# Mutating a nanobody against a DUF7674 domain-containing protein

The binder, a 126-residue nanobody, covers a mostly helical surface of a bacterial DUF7674 domain-containing protein, where charged side chains lie among hydrophobic ones.

Target sequence: MNSKKLNMMLIENFPNLIDKYNEEVEWQEGDDTGSHTVYGDVLAPYLIECIVQNNESEVIKILKFIERILELNIKYSDEVIAFSILERIEYEYRNSILLNSNYGELSKKVIEEIRKFNSQ

Starting binder: QVQLVESGGGLVQAGGSLRLSCAASGNISIFRTWGWYRQTPGSQRELVATIYLFVNSTAGNTNYVDSVKGRFTISGDNAKNTVYLQMSSLKPEDTAVYYCNLELNGGSRRREYTYWGQGTQVTVSS

Structure prediction before any mutation:
């Protein structure tokens, strides 16, 4: 798993993000732009937008996509999901019923560990 | 801070087996890469095996140096914050001080922390 492959997975699953993706990577390394940056600047803001708008179906779609990535059990992609998506979301939307009702099982474990680490 | 304590070394005859353990104390994150390294006098410390364990994963991503493939097995127990190295078919060439290594990802700062144990002697007699 490298940044290019993980970035292409994002766009294949969310083609509506192509304009934001191109905007993000144009001034960097293109498709080889680090996935912490791509997921943090493209997917995370989109998820937040969907939460704010109460777009439940799209929130669920995004959370399922995140869960599928965690199921791969790959260090690089796990760290991208944890630190570029879930850490920010947990910090900003800890009490969101929409999120907390729809996280997958692996995502819940990552959230639990983030909470434990940050409570120290 | 994290402290690592190795155990299980000792003297064994060629063809024998040993199981090394390394236990971590302190707060460790879910993104854990454990490693075993070994060193003989006058040589650089050599990677032996690594394992990446995701929380509650039963199948870690492992890597081994070629000289130990099929003979050594790295495994972990997240509930005990412990990594193991099962060494089988031991050869005199495996004689070394074995070191446990733990690499953690530091959360929101994205800092990586690396910790080393004190080492445990493994001696394989011919």
């Amino acid at each position: 798993m490298n940044s290019k492959k993980l970035n292409m997975m994002l766009i294949e699953n969310f083609p509506n993000l192509i304009d934001k993706y191109n905007e993000e990577v144009e001034w960097q390394e293109g498709d080889d732009t680090g996935s912490h940056t791509v997921y943090g600047d493209v997917l995370a803001p989109y998820l937040i937008e969907c939460i704010v708008q109460n777009n439940e179906s799209e929130v669920i779609k995004i959370l399922k996509f995140i869960e599928r990535i965690l199921e791969l059990n790959i260090k690089y992609s796990d760290e991208v999901i944890a630190f570029s998506i879930l850490e920010r979301i947990e910090y900003e939307y800890r009490n969101s019923i929409l999120l907390n009702s729809n996280y997958g099982e692996l995502s819940k474990k990552v959230i639990e560990e983030i909470r434990k680490f940050n409570s120290q | 801070q994290v402290q690592l304590v190795e155990s299980g070394g000792g003297l064994v005859q060629a063809g024998g087996s040993l199981r090394l353990s390394c236990a971590a104390s302190g707060n460790i994150s879910i993104f854990r890469t454990w490693g075993w390294y070994r060193q003989t006098p006058g040589s650089q410390r050599e990677l032996v095996a690594t394992i990446y364990l995701f929380v509650n994963s039963t199948a870690g991503n492992t890597n081994y140096v070629d000289s130990v493939k099929g003979r050594f097995t790295i495994s972990g127990d997240n509930a005990k914050n412990t990594v193991y190295l099962q060494m089988s078919s031991l050869k005199p060439e495996d004689t070394a001080v074995y070191y446990c290594n733990l690499e953690l990802n530091g959360g929101s700062r994205r800092r990586e922390y690396t910790y080393w144990g004190q080492g445990t002697q493994v001696t394989v007699s011919s």

Initially, the binder's CDR1 loop lies against target F83 and E113, CDR2 against target K75, D78 and L106, and CDR3 against target E79 and E87. Numbering is sequential along each chain, not by an antibody scheme, and residues are the binder's unless marked as the target's. All structures and mutation effects are computed, not measured.

## Trial 1: F to G at position 54

Introducing F to G at position 54 improves predicted binding. In CDR2, F54 rests against target L70, D78, L106 and V110, whereas glycine only grazes target N73 and D78. Removing the ring may let its neighbours settle: Y52 gains packing with target N73 and D78, and V55 with target V110. This variant becomes the running best.

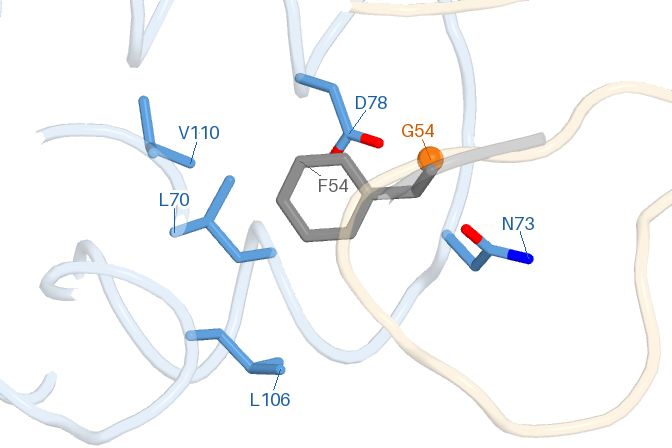
F to G at position 54, with the old side chain gray, the new residue orange, and target L70, N73, D78, L106 and V110 blue. In every panel, a dashed line is a polar contact in that particular model; the discussion ignores those that don't recur across predictions.

## Trial 2: F to L at position 31

The binder is modified by F to L at position 31, and its predicted affinity holds steady. This CDR1 site still meets target D78 and F83 and trades target A82 for E79, suggesting that a ring is dispensable. The mutation is not kept.

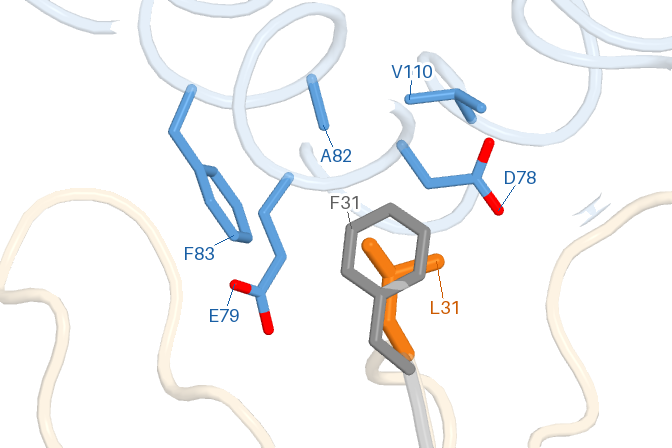
F to L at position 31, beside target D78, E79, A82 and F83.

## Trial 3: R to G at position 110

Computed affinity following R to G at position 110 turns out essentially unchanged. Neither residue makes a lasting target contact from this CDR3 site, and the running best stands.

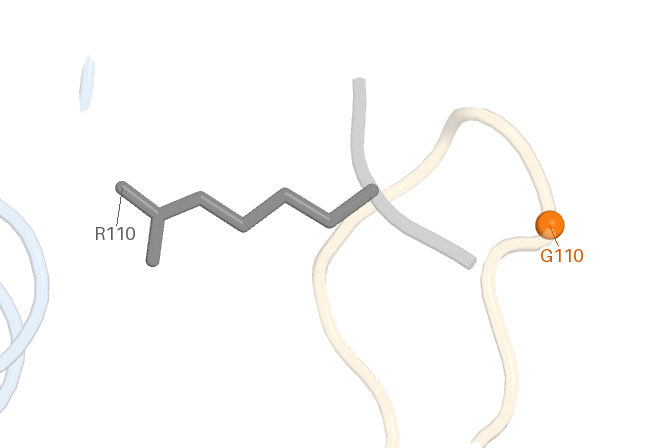
R to G at position 110, with the old binder overlaid on the new pose and no target residue nearby.

## Trial 4: G to R at position 106

In the prediction, G to R at position 106 appears neutral. Arginine in CDR3 leans on target F117, which glycine only brushes, but S108 loses its hydrogen bond to target E87, possibly cancelling the gain. The mutation is set aside.

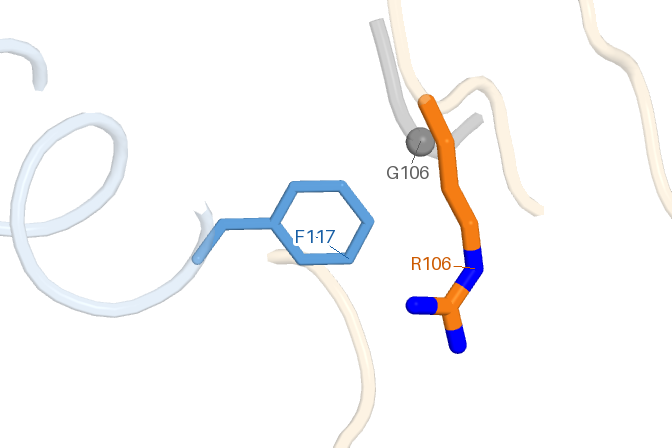
G to R at position 106, beside target F117.

## Trial 5: I to T at position 30, N to P at 56, S to L at 57

The variant with I to T at position 30, N to P at 56 and S to L at 57 is predicted to bind worse and is dropped. T30 adds hydrogen bonding to target E113, and position 57 remains out of contact. Proline cannot donate N56's hydrogen bond to the target E71 backbone, a possible but unisolated cause.

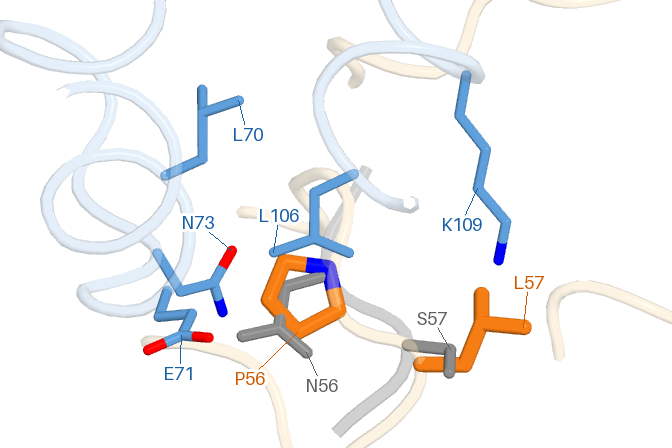
N to P at position 56 and S to L at 57, near target E71, N73 and L106.

## Trial 6: Y to A at position 52

With Y to A at position 52, binding is expected to fall far below the running best, which stands. Y52 in CDR2 lies along target N73, I74 and K75 and hydrogen-bonds to target D78. With alanine the binder cannot be placed reliably, suggesting that tyrosine anchors it.

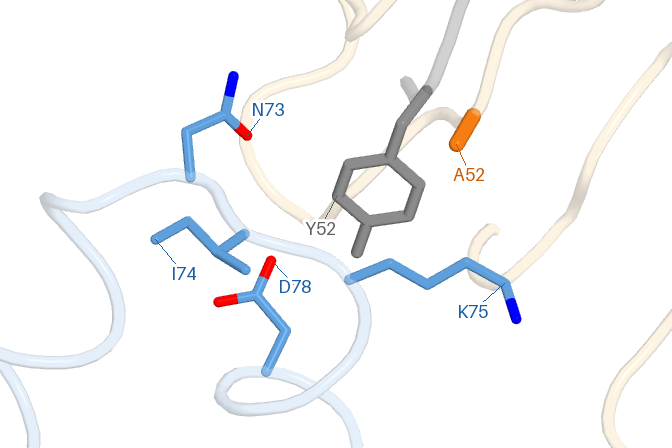
Y to A at position 52, beside target N73, I74, K75 and D78.

## Trial 7: N to Y at position 27, S to A at 29, A to G at 59

Introducing N to Y at position 27, S to A at 29 and A to G at 59 gives no clear shift in predicted binding. Position 27 exchanges a glancing contact with target Q120 for packing against target K116, position 29 stays free, and position 59 loses a faint touch on target N73. None is kept.

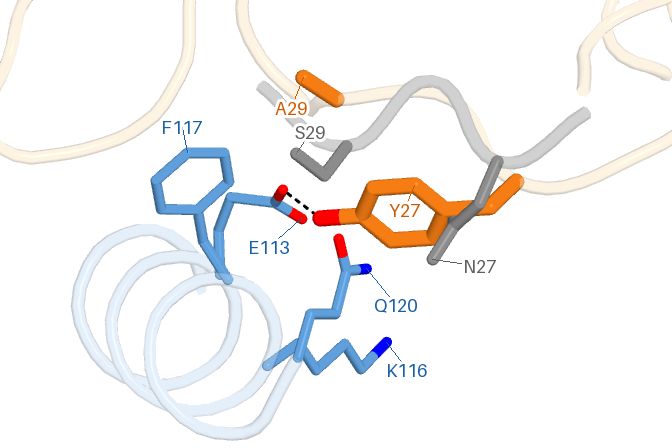
N to Y at position 27 and S to A at 29, near target K116, F117 and Q120.

## Trial 8: T to L at position 33, Y to L at 52, V to I at 55

The binder receives T to L at position 33, Y to L at 52 and V to I at 55, and its predicted affinity falls steeply. Beforehand, T33 grazes target K75 and V55 sits against target L106, K109 and V110; afterwards, no dependable arrangement emerges. Leucine's inability to form Y52's hydrogen bond may contribute. All are discarded.

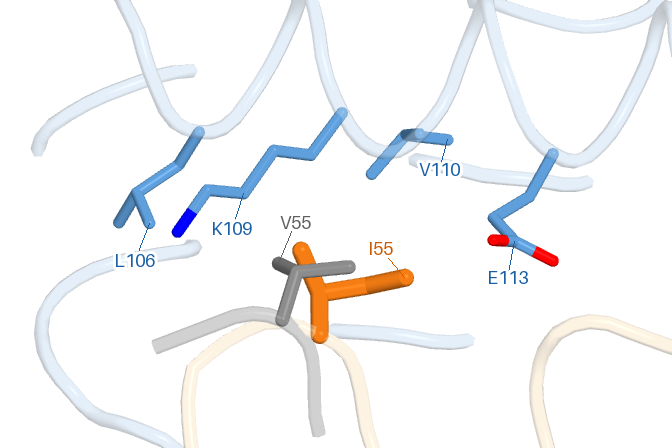
V to I at position 55, beside target L106, K109, V110 and E113.

## Trial 9: Y to M at position 52, G to P at 54, N to D at 56

Computed affinity following Y to M at position 52, G to P at 54 and N to D at 56 turns out much lower. The new contacts are uncertain, but the mutations remove hydrogen-bond donors to target D78 and E71, and proline may constrain CDR2. The running best stands.

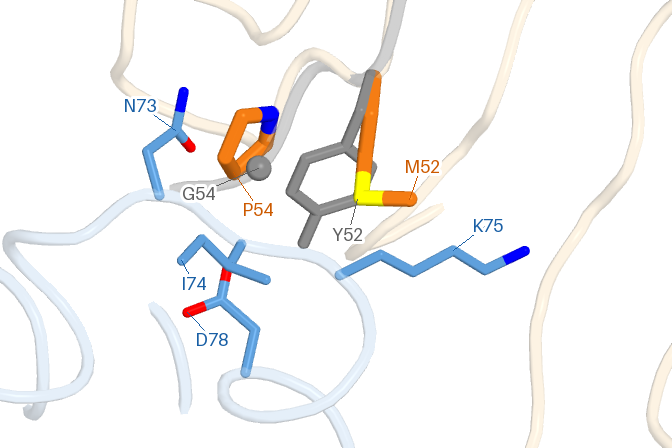
Y to M at position 52 and G to P at 54, overlaid on the earlier pose beside target N73, I74, K75 and D78.

## Trial 10: N to S at position 27, I to L at 30, Y to R at 52

As modelled, combining N to S at position 27, I to L at 30 and Y to R at 52 appears to compromise binding severely. No trustworthy complex results. Arginine may be repelled by target K75, though the CDR1 changes near target Q120 and E113 could also matter. None is retained.

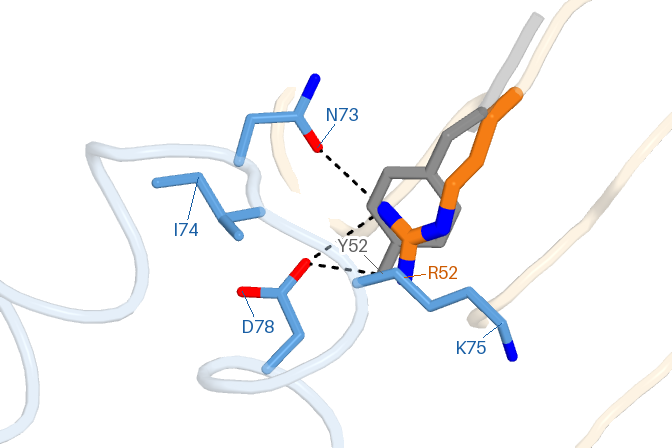
Y to R at position 52, beside target N73, I74, K75 and D78.

## Trial 11: N to H at position 56

The variant with N to H at position 56 shows no predicted gain or loss and is not kept. Histidine still meets target N73 and L106 but lacks the hydrogen bond to target E71, while V55 loses its packing with target K109. That bond therefore seems dispensable.

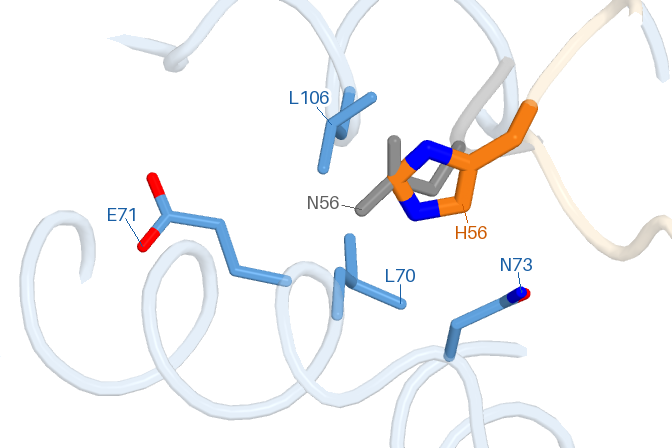
N to H at position 56, beside target L70, E71, N73 and L106.

## Trial 12: S to F at position 29, N to R at 105, G to P at 107

With S to F at position 29, N to R at 105 and G to P at 107, binding is expected to increase over the running best. Where serine has no stable contact, F29 nestles against target F83, E113, I114 and F117. R105 replaces a hydrogen bond to target E79 with a salt bridge, and P107 meets target F117, although S108 loses its bond to target E87. Hydrophobic burial and charge pairing may both help. All three are carried forward.

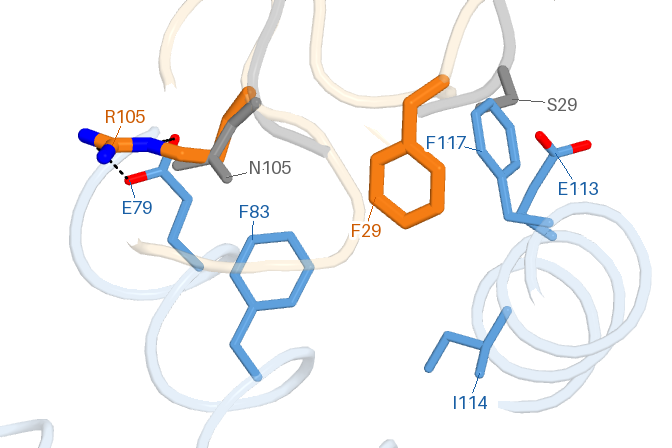
N to R at position 105 and S to F at 29, beside target E79, F83, I114 and F117.

## Trial 13: T to A at position 33, L to R at 53, V to I at 55

Introducing T to A at position 33, L to R at 53 and V to I at 55 brings a large decline in predicted binding. Despite retaining Y52, the binder has no reliable placement. T33 and L53 only skim target K75 and N73, respectively, while V55 fits against target L70, L106, K109 and V110. Isoleucine might crowd that patch, but no cause is isolated. All are dropped.

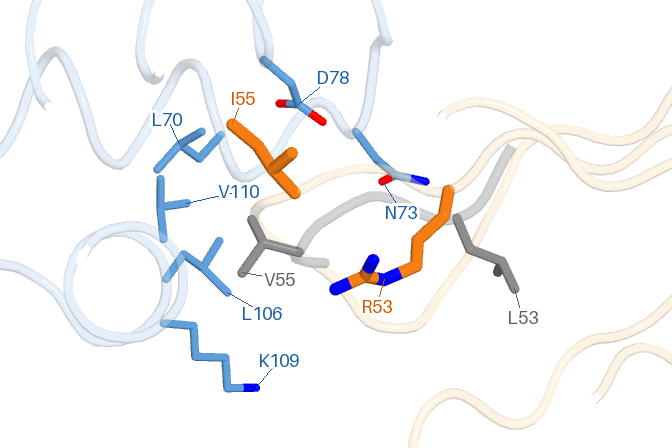
V to I at position 55 and L to R at 53, overlaid on the earlier pose near target N73, L106 and V110.

## Trial 14: I to V at position 28, Y to R at 52, L to I at 53

The binder takes I to V at position 28, Y to R at 52 and L to I at 53, and its modelled affinity drops sharply. The resulting geometry is uncertain. Since I28 and L53 touch the target only lightly, replacing Y52 with a cation beside target K75 is the likeliest cause. The running best stands.

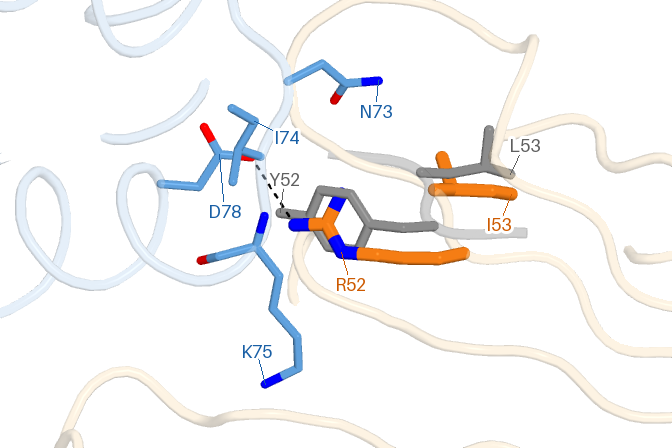
Y to R at position 52 and L to I at 53, near target N73, K75 and D78.

## Trial 15: Y to D at position 52, N to A at 56, R to K at 109

Predicted affinity following Y to D at position 52, N to A at 56 and R to K at 109 turns out far lower. D52 forms a salt bridge with target K75 but gives up target N73, I74 and D78, and E112 loses its own bridge to that lysine. A56 lacks the bond to target E71, and K109 leaves target F83. The new charge pair apparently cannot compensate, and the variant is discarded.

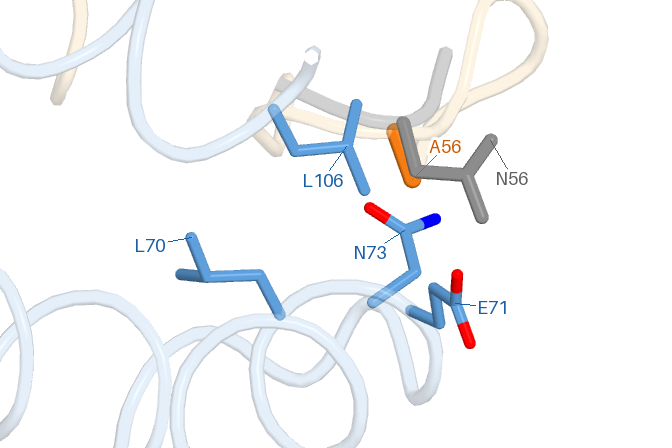
N to A at position 56, beside target L70, E71, N73 and L106.

## Trial 16: F to L at position 31, L to F at 104, G to R at 106

In the prediction, combining F to L at position 31, L to F at 104 and G to R at 106 appears to boost binding greatly. F104 and R106 both reach target F117 from previously unengaged sites, plausibly burying its ring. L31 keeps target D78 and E79 but releases target A82 and V110, and S108 regains target E87. The mutations at 31 and 106 are neutral alone in an earlier background, so F104 or the combination may be responsible. This becomes the running best.

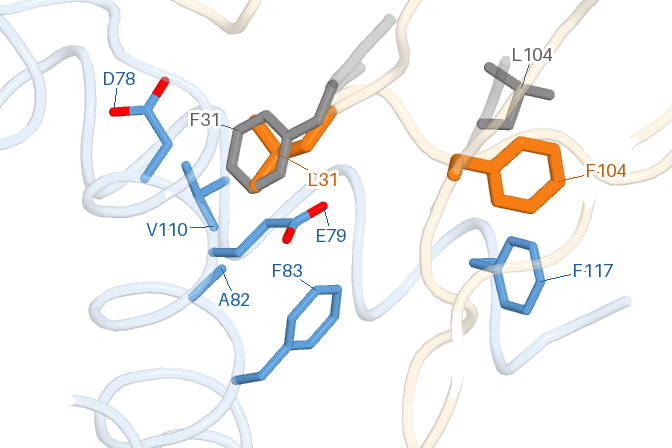
F to L at position 31 and L to F at 104, near target D78, E79, F83 and F117.

## Trial 17: I to F at position 30, R to G at 106, E to S at 112

The variant with I to F at position 30, R to G at 106 and E to S at 112 is predicted to bind worse and is dropped. F30 adds contact with target V110, but G106 scarcely reaches target F117. S112 sheds a like-charge approach to target E79 along with the salt bridge to target K75. The lost contacts may outweigh the gains.

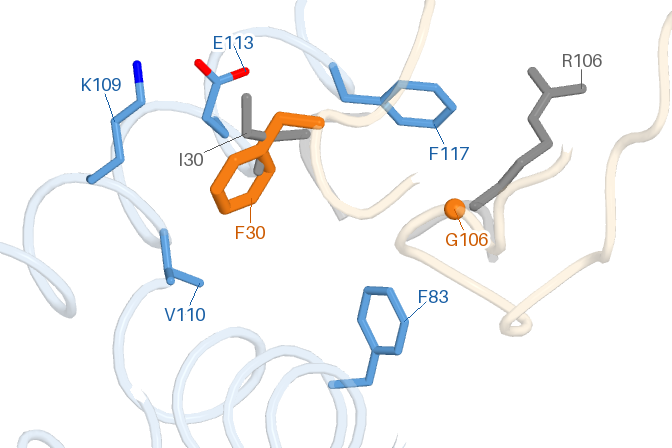
I to F at position 30 and R to G at 106, near target V110, E113 and F117.

## Trial 18: R to N at position 32

With R to N at position 32, binding is expected to stay level with the running best. Neither CDR1 residue holds a target contact. N27 shifts its hydrogen bond from target F117 to Q120, V55 gains target L70, and F104 leaves target F117, suggesting that this last contact is not essential. The mutation is not kept.

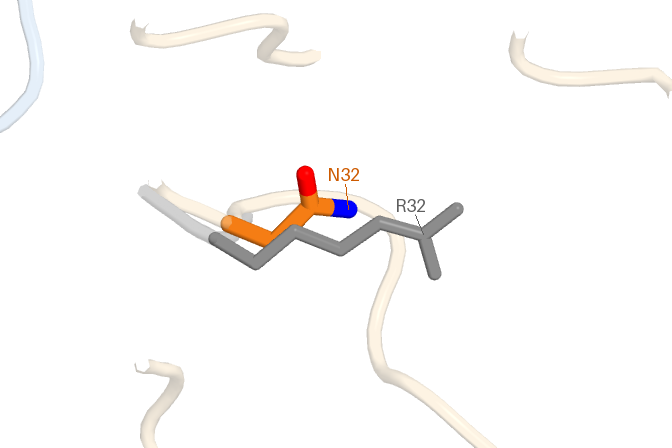
R to N at position 32, with no target residue close enough to draw.

## The final design

The best design comes from trial 16 and is predicted to bind far better than the start. Its new residues are F29, L31, G54, F104, R105, R106 and P107.

Final binder: QVQLVESGGGLVQAGGSLRLSCAASGNIFILRTWGWYRQTPGSQRELVATIYLGVNSTAGNTNYVDSVKGRFTISGDNAKNTVYLQMSSLKPEDTAVYYCNLEFRRPSRRREYTYWGQGTQVTVSS

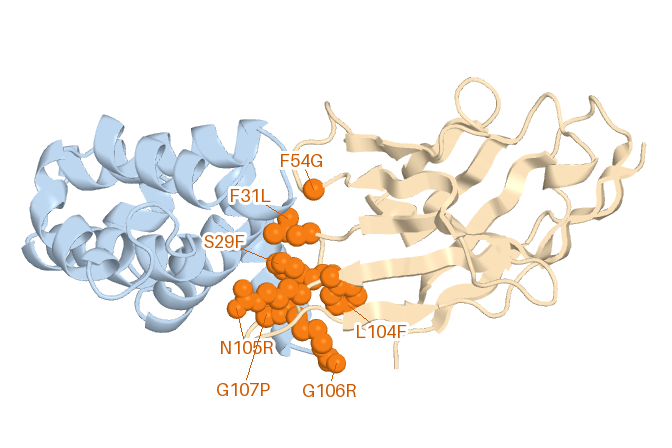
The final complex, with the target pale blue, the binder pale orange and side chains that differ from the start as orange spheres.

## What this target wants from a binder

The predictions favor tyrosine at position 52, lying along target N73 to K75 and hydrogen-bonding to target D78. Nearby, they favor glycine over phenylalanine at 54, with V55 against target L106 and V110. Position 56 accepts asparagine or histidine, and position 31 phenylalanine or leucine.

They also favor covering target F83, I114 and F117 with rings and long side chains, here F29, F104, R106 and P107, accompanied by R105, although these gains arise only in groups. Polar contacts from S108 to target E87 and from E112 to target K75 complete the interface.

The predictions argue most strongly against replacing Y52, since every variant lacking it fares far worse. Isoleucine at 55, proline at 56 and the joint loss of R106 and E112 also merit caution, though each appears only alongside other mutations.